Side-chain swaps in a minibinder for riboflavin synthase

The starting design was a 63-residue minibinder with three helices, modeled against riboflavin synthase from a Chloroflexota bacterium. All structures and outcomes here were computed, so every effect on binding is a prediction and none is a measurement.

Target: MFTGIVETIGIVTEMDGNSLSIMAEKFSKRLFIGGSVSVKGACLTITAIENKNFTVDVVDETRRKTNLGDLKISSNVNLELPVPVTGSFDGHIVQGHIDNTVKVESILKESDSEIIKFKTDHFNGKYLIKKGFVAVDGVSLTIVDCGQDWFSIALIPHTSKHTTLGQLQVGDTTNLELDLFAKYAEKFSTS

Starting binder: DDDFNDEKIEEFARWLLKFSPKMLDKIRRYFREVIESNDDDGESTKKVKKFFRKMLRAFKKLQ

Co-folded model of the target and the binder:
Amino acid sequence: MFTGIVETIGIVTEMDGNSLSIMAEKFSKRLFIGGSVSVKGACLTITAIENKNFTVDVVDETRRKTNLGDLKISSNVNLELPVPVTGSFDGHIVQGHIDNTVKVESILKESDSEIIKFKTDHFNGKYLIKKGFVAVDGVSLTIVDCGQDWFSIALIPHTSKHTTLGQLQVGDTTNLELDLFAKYAEKFSTS
Amino acid sequence: DDDFNDEKIEEFARWLLKFSPKMLDKIRRYFREVIESNDDDGESTKKVKKFFRKMLRAFKKLQ
């Protein structure tokens, strides 16, 4: 389980077939083969560890359905290691299961923050709730405003500095995970 | 208009009660903030708010 509080930004160092190798300076002793890691919000399994680098497999379907298919050597990626359900954590409950991708529609400066608007599939609108949560590229964010096919967030300086969200440009594609509780409200509905 | 499976809600609430007290308080605050937000709700938002109210009641019942 993840929180959407990015621990570090990793750098893609190798790509070979389905294998993706990432340098992550802060993770050194907490990595283990068979463990999970969130990479841009996608929960992946560690298959190899060498020094400060770890390797995950990213199957073709995941590459097609997420922005992991756009990665190149030297790409920056948001990274988070799992937390126990009994632990205390910031952010919200993030599974690391990407629902779809969304595009940056606009970025507007407001004081020290930026309001980022994302265009999304109209199907997602029923899961978007003002003041509700989303995870974007693995980053826990509160929805400022939303409609049937869009939502906005406020990117504060701390998040801009410590995640890849500070590097976003209009037209960029990001991974979206919808709020677990919004999904369960729909799933447990009898209508 | 929508109804919910109360047995599944209680099962999910029991799972959430395994979280630390700090995280459970955070979940409760999140549910309350969404429930108390603006009056101009669409049908999907009304459904989520009703679900969150049921979840808060389940927490009280099971604690």

Binder residues F12, L16, I27, Y30, F31 and F52 gathered around target F181, while F51 lay against the same target helix. The binder's N-terminal loop ran along target residues 188 to 190, and F19, M23 and K26 met the loop spanning target residues 85 to 93. Each trial was built on and compared with the best design so far, called the baseline. All swaps were in the binder.

Trial 1 was K8V, in helix 1, where the lysine lay against target F188. Predicted binding was sharply reduced. Valine still touched F188, but binder N5 lost its backbone hydrogen bond to that residue. A short, branched side chain that favors helices less may have unsettled the neighboring loop.

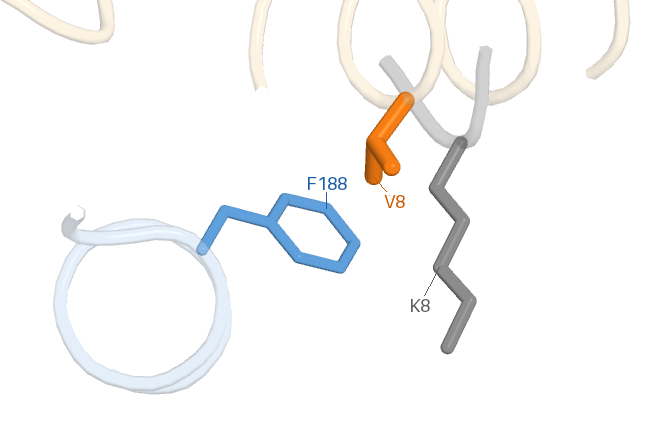
K8V beside target F188, with the old side chain gray, the new one orange and target residues blue. In every panel, a dashed line is a polar contact in that particular model; some don't hold up in repeat predictions, and the text doesn't count them.

Trial 2 combined D3L, K26H and F51L. D3 had hydrogen-bonded through its backbone to target T190. K26 had a salt bridge with target D90 and bonds to the backbone of F89 and G91, and F51 rested on target Y184, A185 and F188. The set was computed to be unfavorable. L3 lost the T190 bonds, H26 kept only the G91 bond, and L51 retained all three partners. The lost polar contacts or the smaller side chain at 51 could each have contributed.

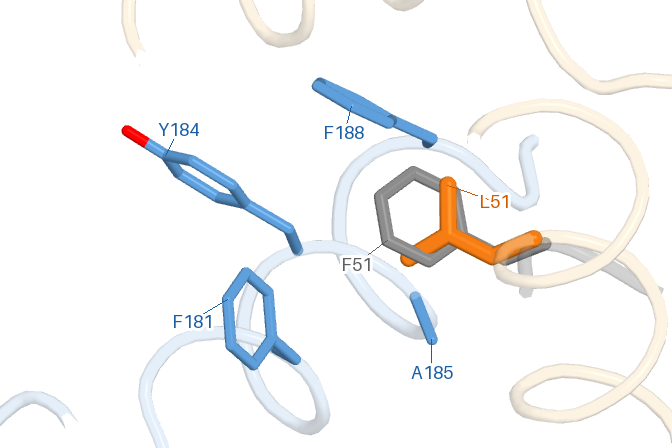
F51L with target F181, Y184, A185 and F188.

Trial 3 tested V34I in helix 2, where valine only grazed target I129, K131 and G132. Predicted binding improved, and this became the baseline. Isoleucine settled against I129 and K131, and binder F12 gained contact with target L180. The extra carbon probably filled a gap that valine had left open.

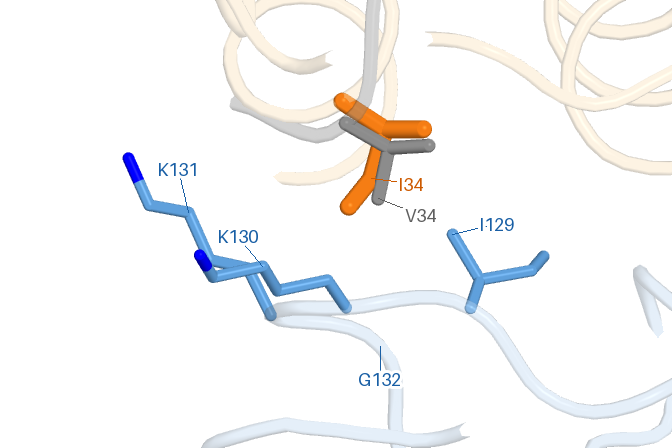
V34I beside target I129, K130, K131 and G132.

Trial 4 brought together D3V, L16Y and K47L. D3 had bonded to target T190, L16 had touched target F181, and K47 in helix 3 had formed a salt bridge with target E186 while touching S189. By the model, this design was far less likely to bind. It found no reliable placement on the target, leaving no contacts to interpret and no way to single out a swap.

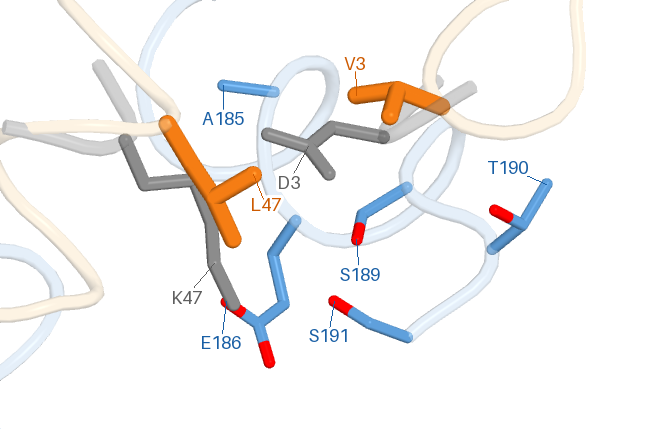
D3V and K47L with target A185, E186, S189, T190 and S191.

Trial 5 was D3N, which removed the charge from the loop residue bonded to target T190. Predicted binding was essentially unchanged, and the baseline stayed. Asparagine kept both hydrogen bonds. These used the binder's backbone, which probably explains why the charge was dispensable.

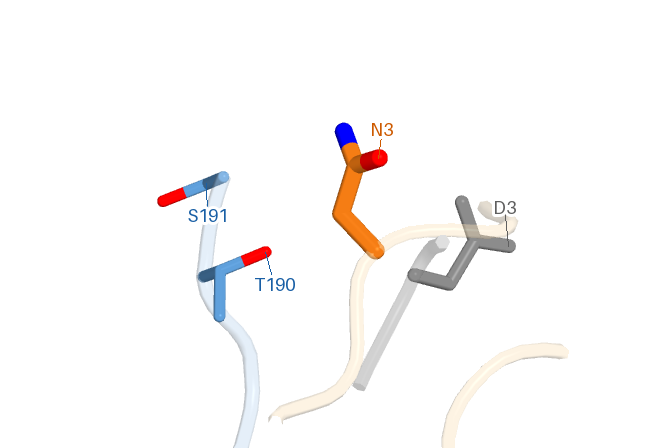
D3N near target T190 and S191.

Trial 6 tried N5T, at the loop residue that shared a backbone hydrogen bond with target F188. The swap was predicted to weaken binding. Threonine made no lasting contact, and binder D2 and D3 also lost their bonds to target T190. Its branched side chain may have disfavored the loop shape that aligned these backbone groups.

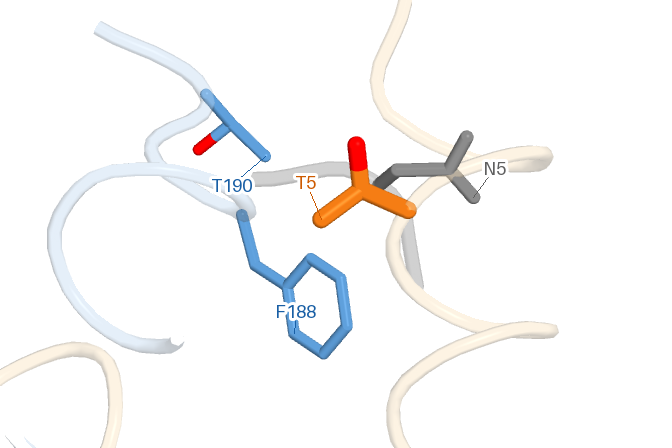
N5T near target F188 and T190.

Trial 7 introduced L16W in helix 1, where leucine touched target F181. The computed effect was negligible, so the baseline was retained. Tryptophan reached target I93 and L180 as well as F181, but binder F19 lost I93 and F12 lost L180. The larger ring seemed mainly to take over its neighbors' contacts.

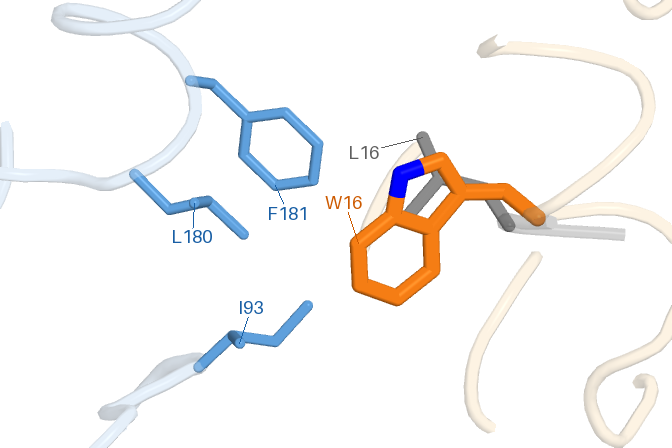
L16W among target I93, L180 and F181.

Trial 8 was K47R, replacing the lysine that paired with target E186 and touched S189. Predicted binding stayed about level, and the swap was not kept. Arginine only brushed A185, E186 and S189, which suggested that the salt bridge contributed little.

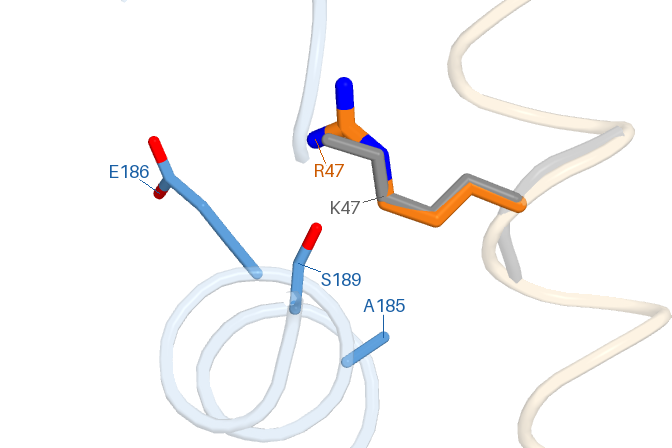
K47R beside target A185, E186 and S189.

Trial 9 combined F12Y, L16F and Y30N. F12 had touched target L180, F181, Y184 and F188, and L16 had touched F181. Y30 had lain against target G132, F133 and F181, with hydrogen bonds to D179 and the F133 backbone. The combination was computed to be strongly unfavorable. The model could not place the binder with confidence. Adding a hydroxyl and bulk to the hydrophobic cluster while removing a ring may have disrupted it, though the individual effects were unknown.

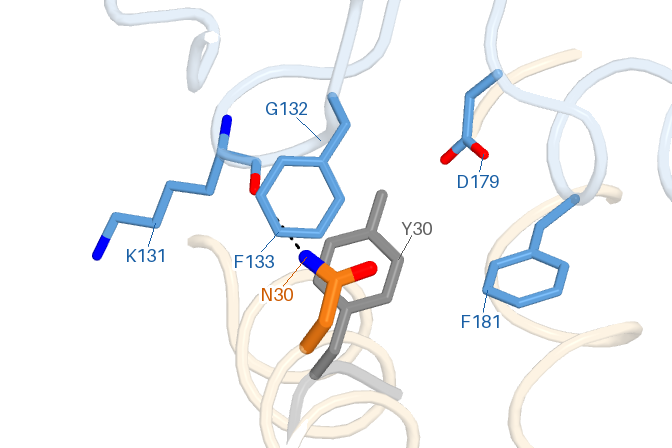
Y30N with target K131, G132, F133, D179 and F181.

Trial 10 tested D3E, lengthening the acidic residue whose backbone bonded to target T190. Predicted binding did not change appreciably, and the baseline stood. Glutamate preserved both bonds, again consistent with a contact that relied on the backbone.

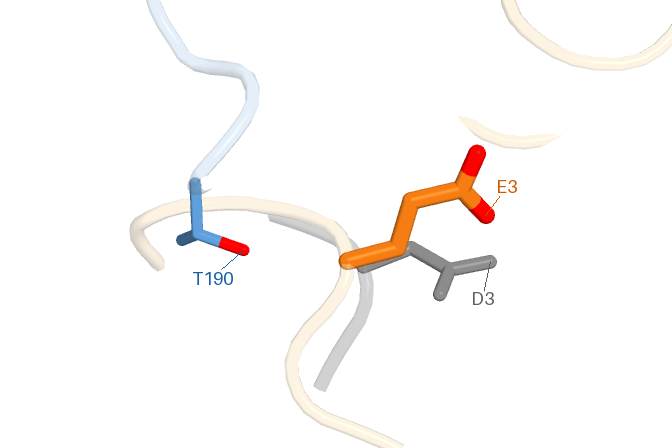
D3E beside target T190.

Trial 11 was F19W, in the loop after helix 1, where phenylalanine touched target M1, V85 and I93. The design was about as likely to bind as the baseline, by the model, and was not carried forward. Tryptophan kept M1 and I93 but lost V85. The site apparently accommodated a larger ring without benefiting from it.

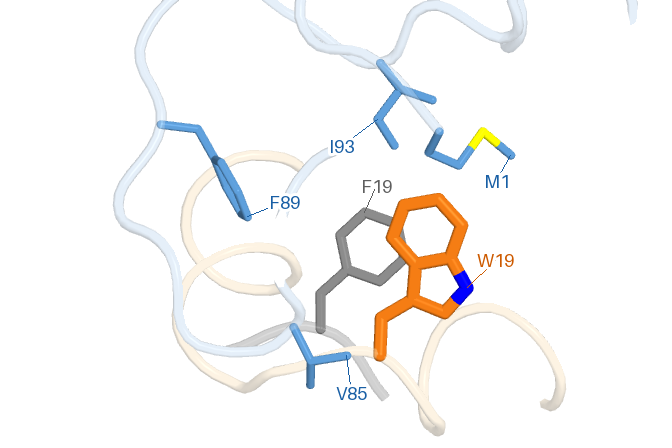
F19W among target M1, V85, F89 and I93.

Trial 12 tried F51M in helix 3, where the ring rested on target Y184, A185 and F188. Predicted binding was reduced. Methionine reached F181 but lost F188, while binder I27 lost F181 and Y30 lost its bond to the F133 backbone. A flexible chain probably fitted this aromatic surface less well than a broad, rigid ring.

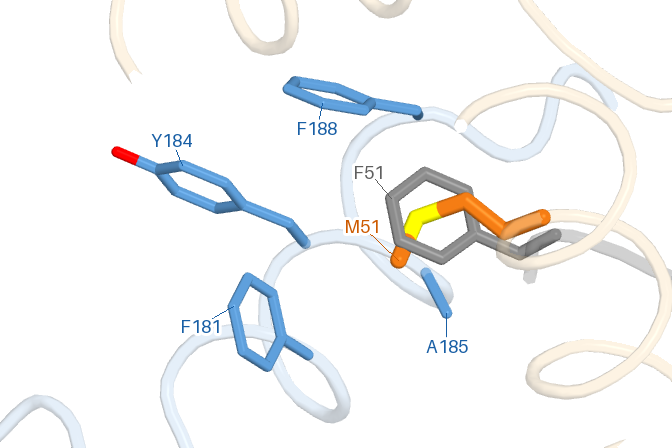
F51M against target F181, Y184, A185 and F188.

Trial 13 combined D3I, K8V and L16I, at residues that had contacted target T190, F188 and F181, respectively. Together they were predicted to weaken binding greatly. I16 still touched F181, but I3 and V8 had no stable contacts, and the backbone bonds from binder D2 and N5 disappeared. K8V had been very unfavorable alone and might have accounted for much of this.

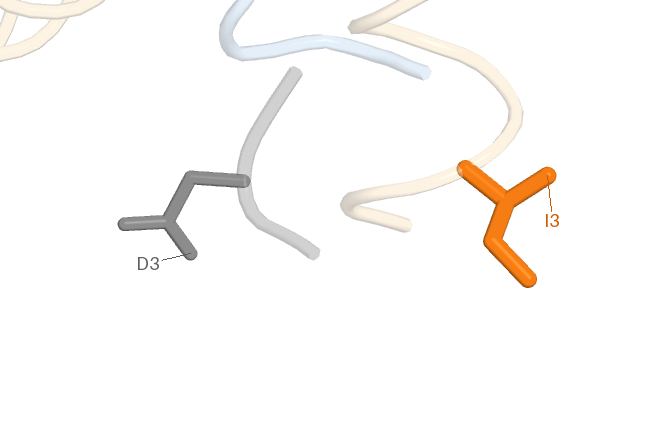
D3I, with the old binder laid onto the new pose and no target residue close enough to draw.

Trial 14 was K47P, at the helix 3 lysine paired with target E186. Predicted binding fell steeply. Proline made no persistent contact, and binder Y30 lost its bond to the target F133 backbone. Since arginine had given up the salt bridge at little cost, the likelier cause was distortion of the helix by proline, which lacks a backbone amide hydrogen.

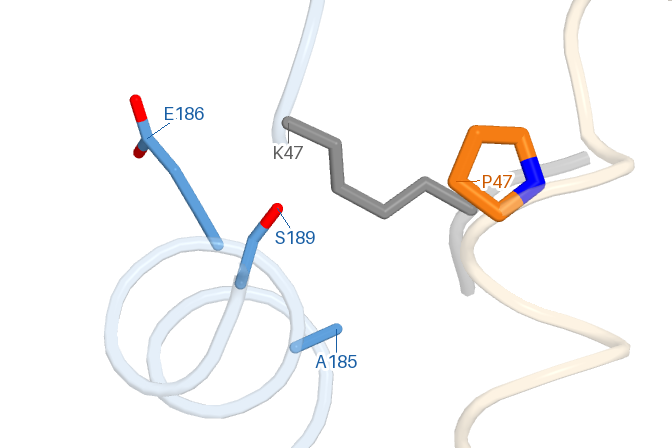
K47P beside target A185, E186 and S189.

Trial 15 tested M23S in helix 2, where methionine lay against target F89. The swap was computed to be favorable and joined V34I in the baseline. Serine kept the F89 contact and added a hydrogen bond to the backbone of target G87. A small polar side chain appeared to suit the exposed backbone of this loop.

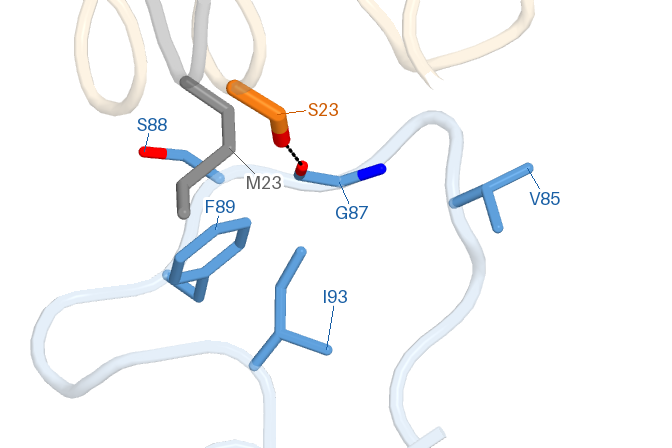
M23S with target V85, G87, S88, F89 and I93.

Trial 16 grouped K26T, R29E and S44N. In this baseline K26 lay against target D90, R29 had no regular partner, and S44 touched target K126. The design was less likely to bind, by the model. T26 lost D90, E29 remained unengaged, and N44 kept K126. Losing positive charge near the acidic D90 was a possible cause, but no swap was tested separately.

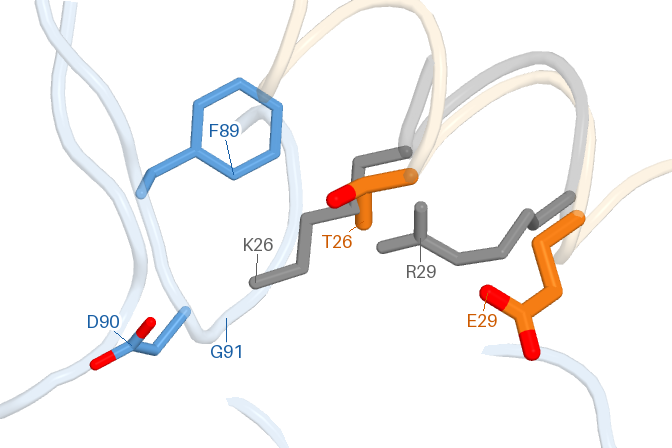
K26T and R29E near target F89, D90 and G91.

Trial 17 combined N5D, I9V and S37N. N5 had its backbone bond to target F188, I9 in helix 1 grazed F188, and S37 in helix 2 grazed target K131. The set was predicted to strengthen binding and became the baseline. D5 kept the bond, V9 remained marginal, and the N37 backbone hydrogen-bonded to K131. Binder E33 also gained a salt bridge with K131, N38 bonded to the target K130 backbone, and W15 reached target I93. The added polar contacts may have helped, although the gain belonged to the three swaps together.

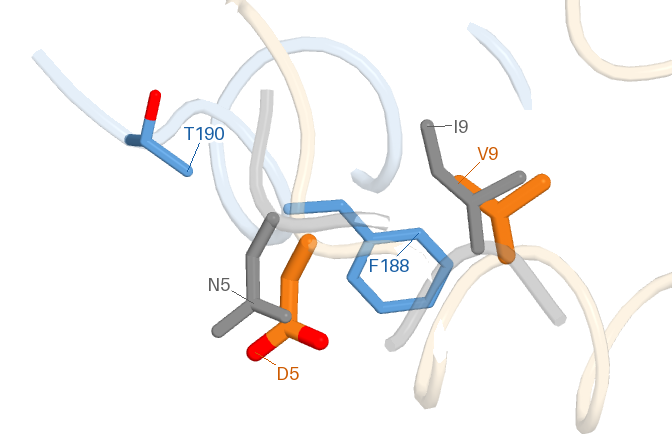
N5D and I9V near target F188 and T190.

This was the best design overall, carrying N5D, I9V, M23S, V34I and S37N. Its predicted binding was much improved over the start, and its interface was modeled with confidence.

Final binder: DDDFDDEKVEEFARWLLKFSPKSLDKIRRYFREIIENNDDDGESTKKVKKFFRKMLRAFKKLQ

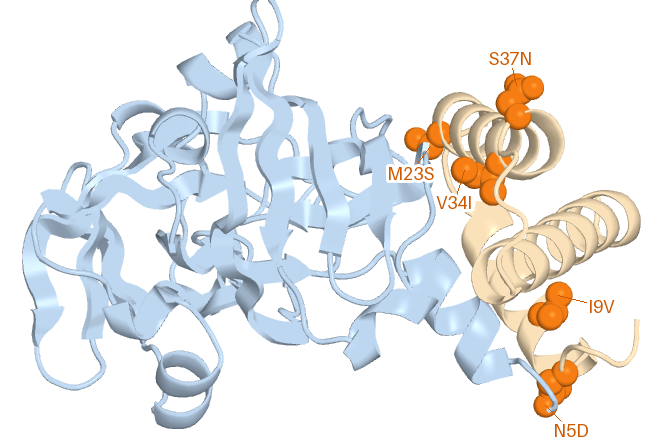
The final complex, with the target pale blue, the binder pale orange and side chains that differ from the start as orange spheres.

The predictions favored a hydrophobic cluster around target F181, Y184 and F188, supplied by binder positions 12, 16, 27, 30, 31, 51 and 52. Phenylalanine was preferred to methionine at 51, while tryptophan at 16 or nearby 19 brought no gain. Around this cluster, the model favored isoleucine at 34 against target I129 and K131, and a small hydrogen-bonding residue at 23 beside target G87. The best design also had polar contacts to target K130 and K131 from positions 33, 37 and 38, and lysine at 26 facing target D90, though their separate contributions were untested.

Along target F188 to T190, the predictions favored preserving the binder's backbone hydrogen bonds, with aspartate, asparagine or glutamate at 3, asparagine or aspartate at 5, and lysine at 8. Position 47 accepted lysine or arginine. The swaps to avoid, by the model, were threonine at 5, valine at 8, proline at 47 and methionine at 51. Hydrophobic residues at 3 and the removal of the ring at 30 appeared only in unfavorable combinations, so the evidence against them was less direct.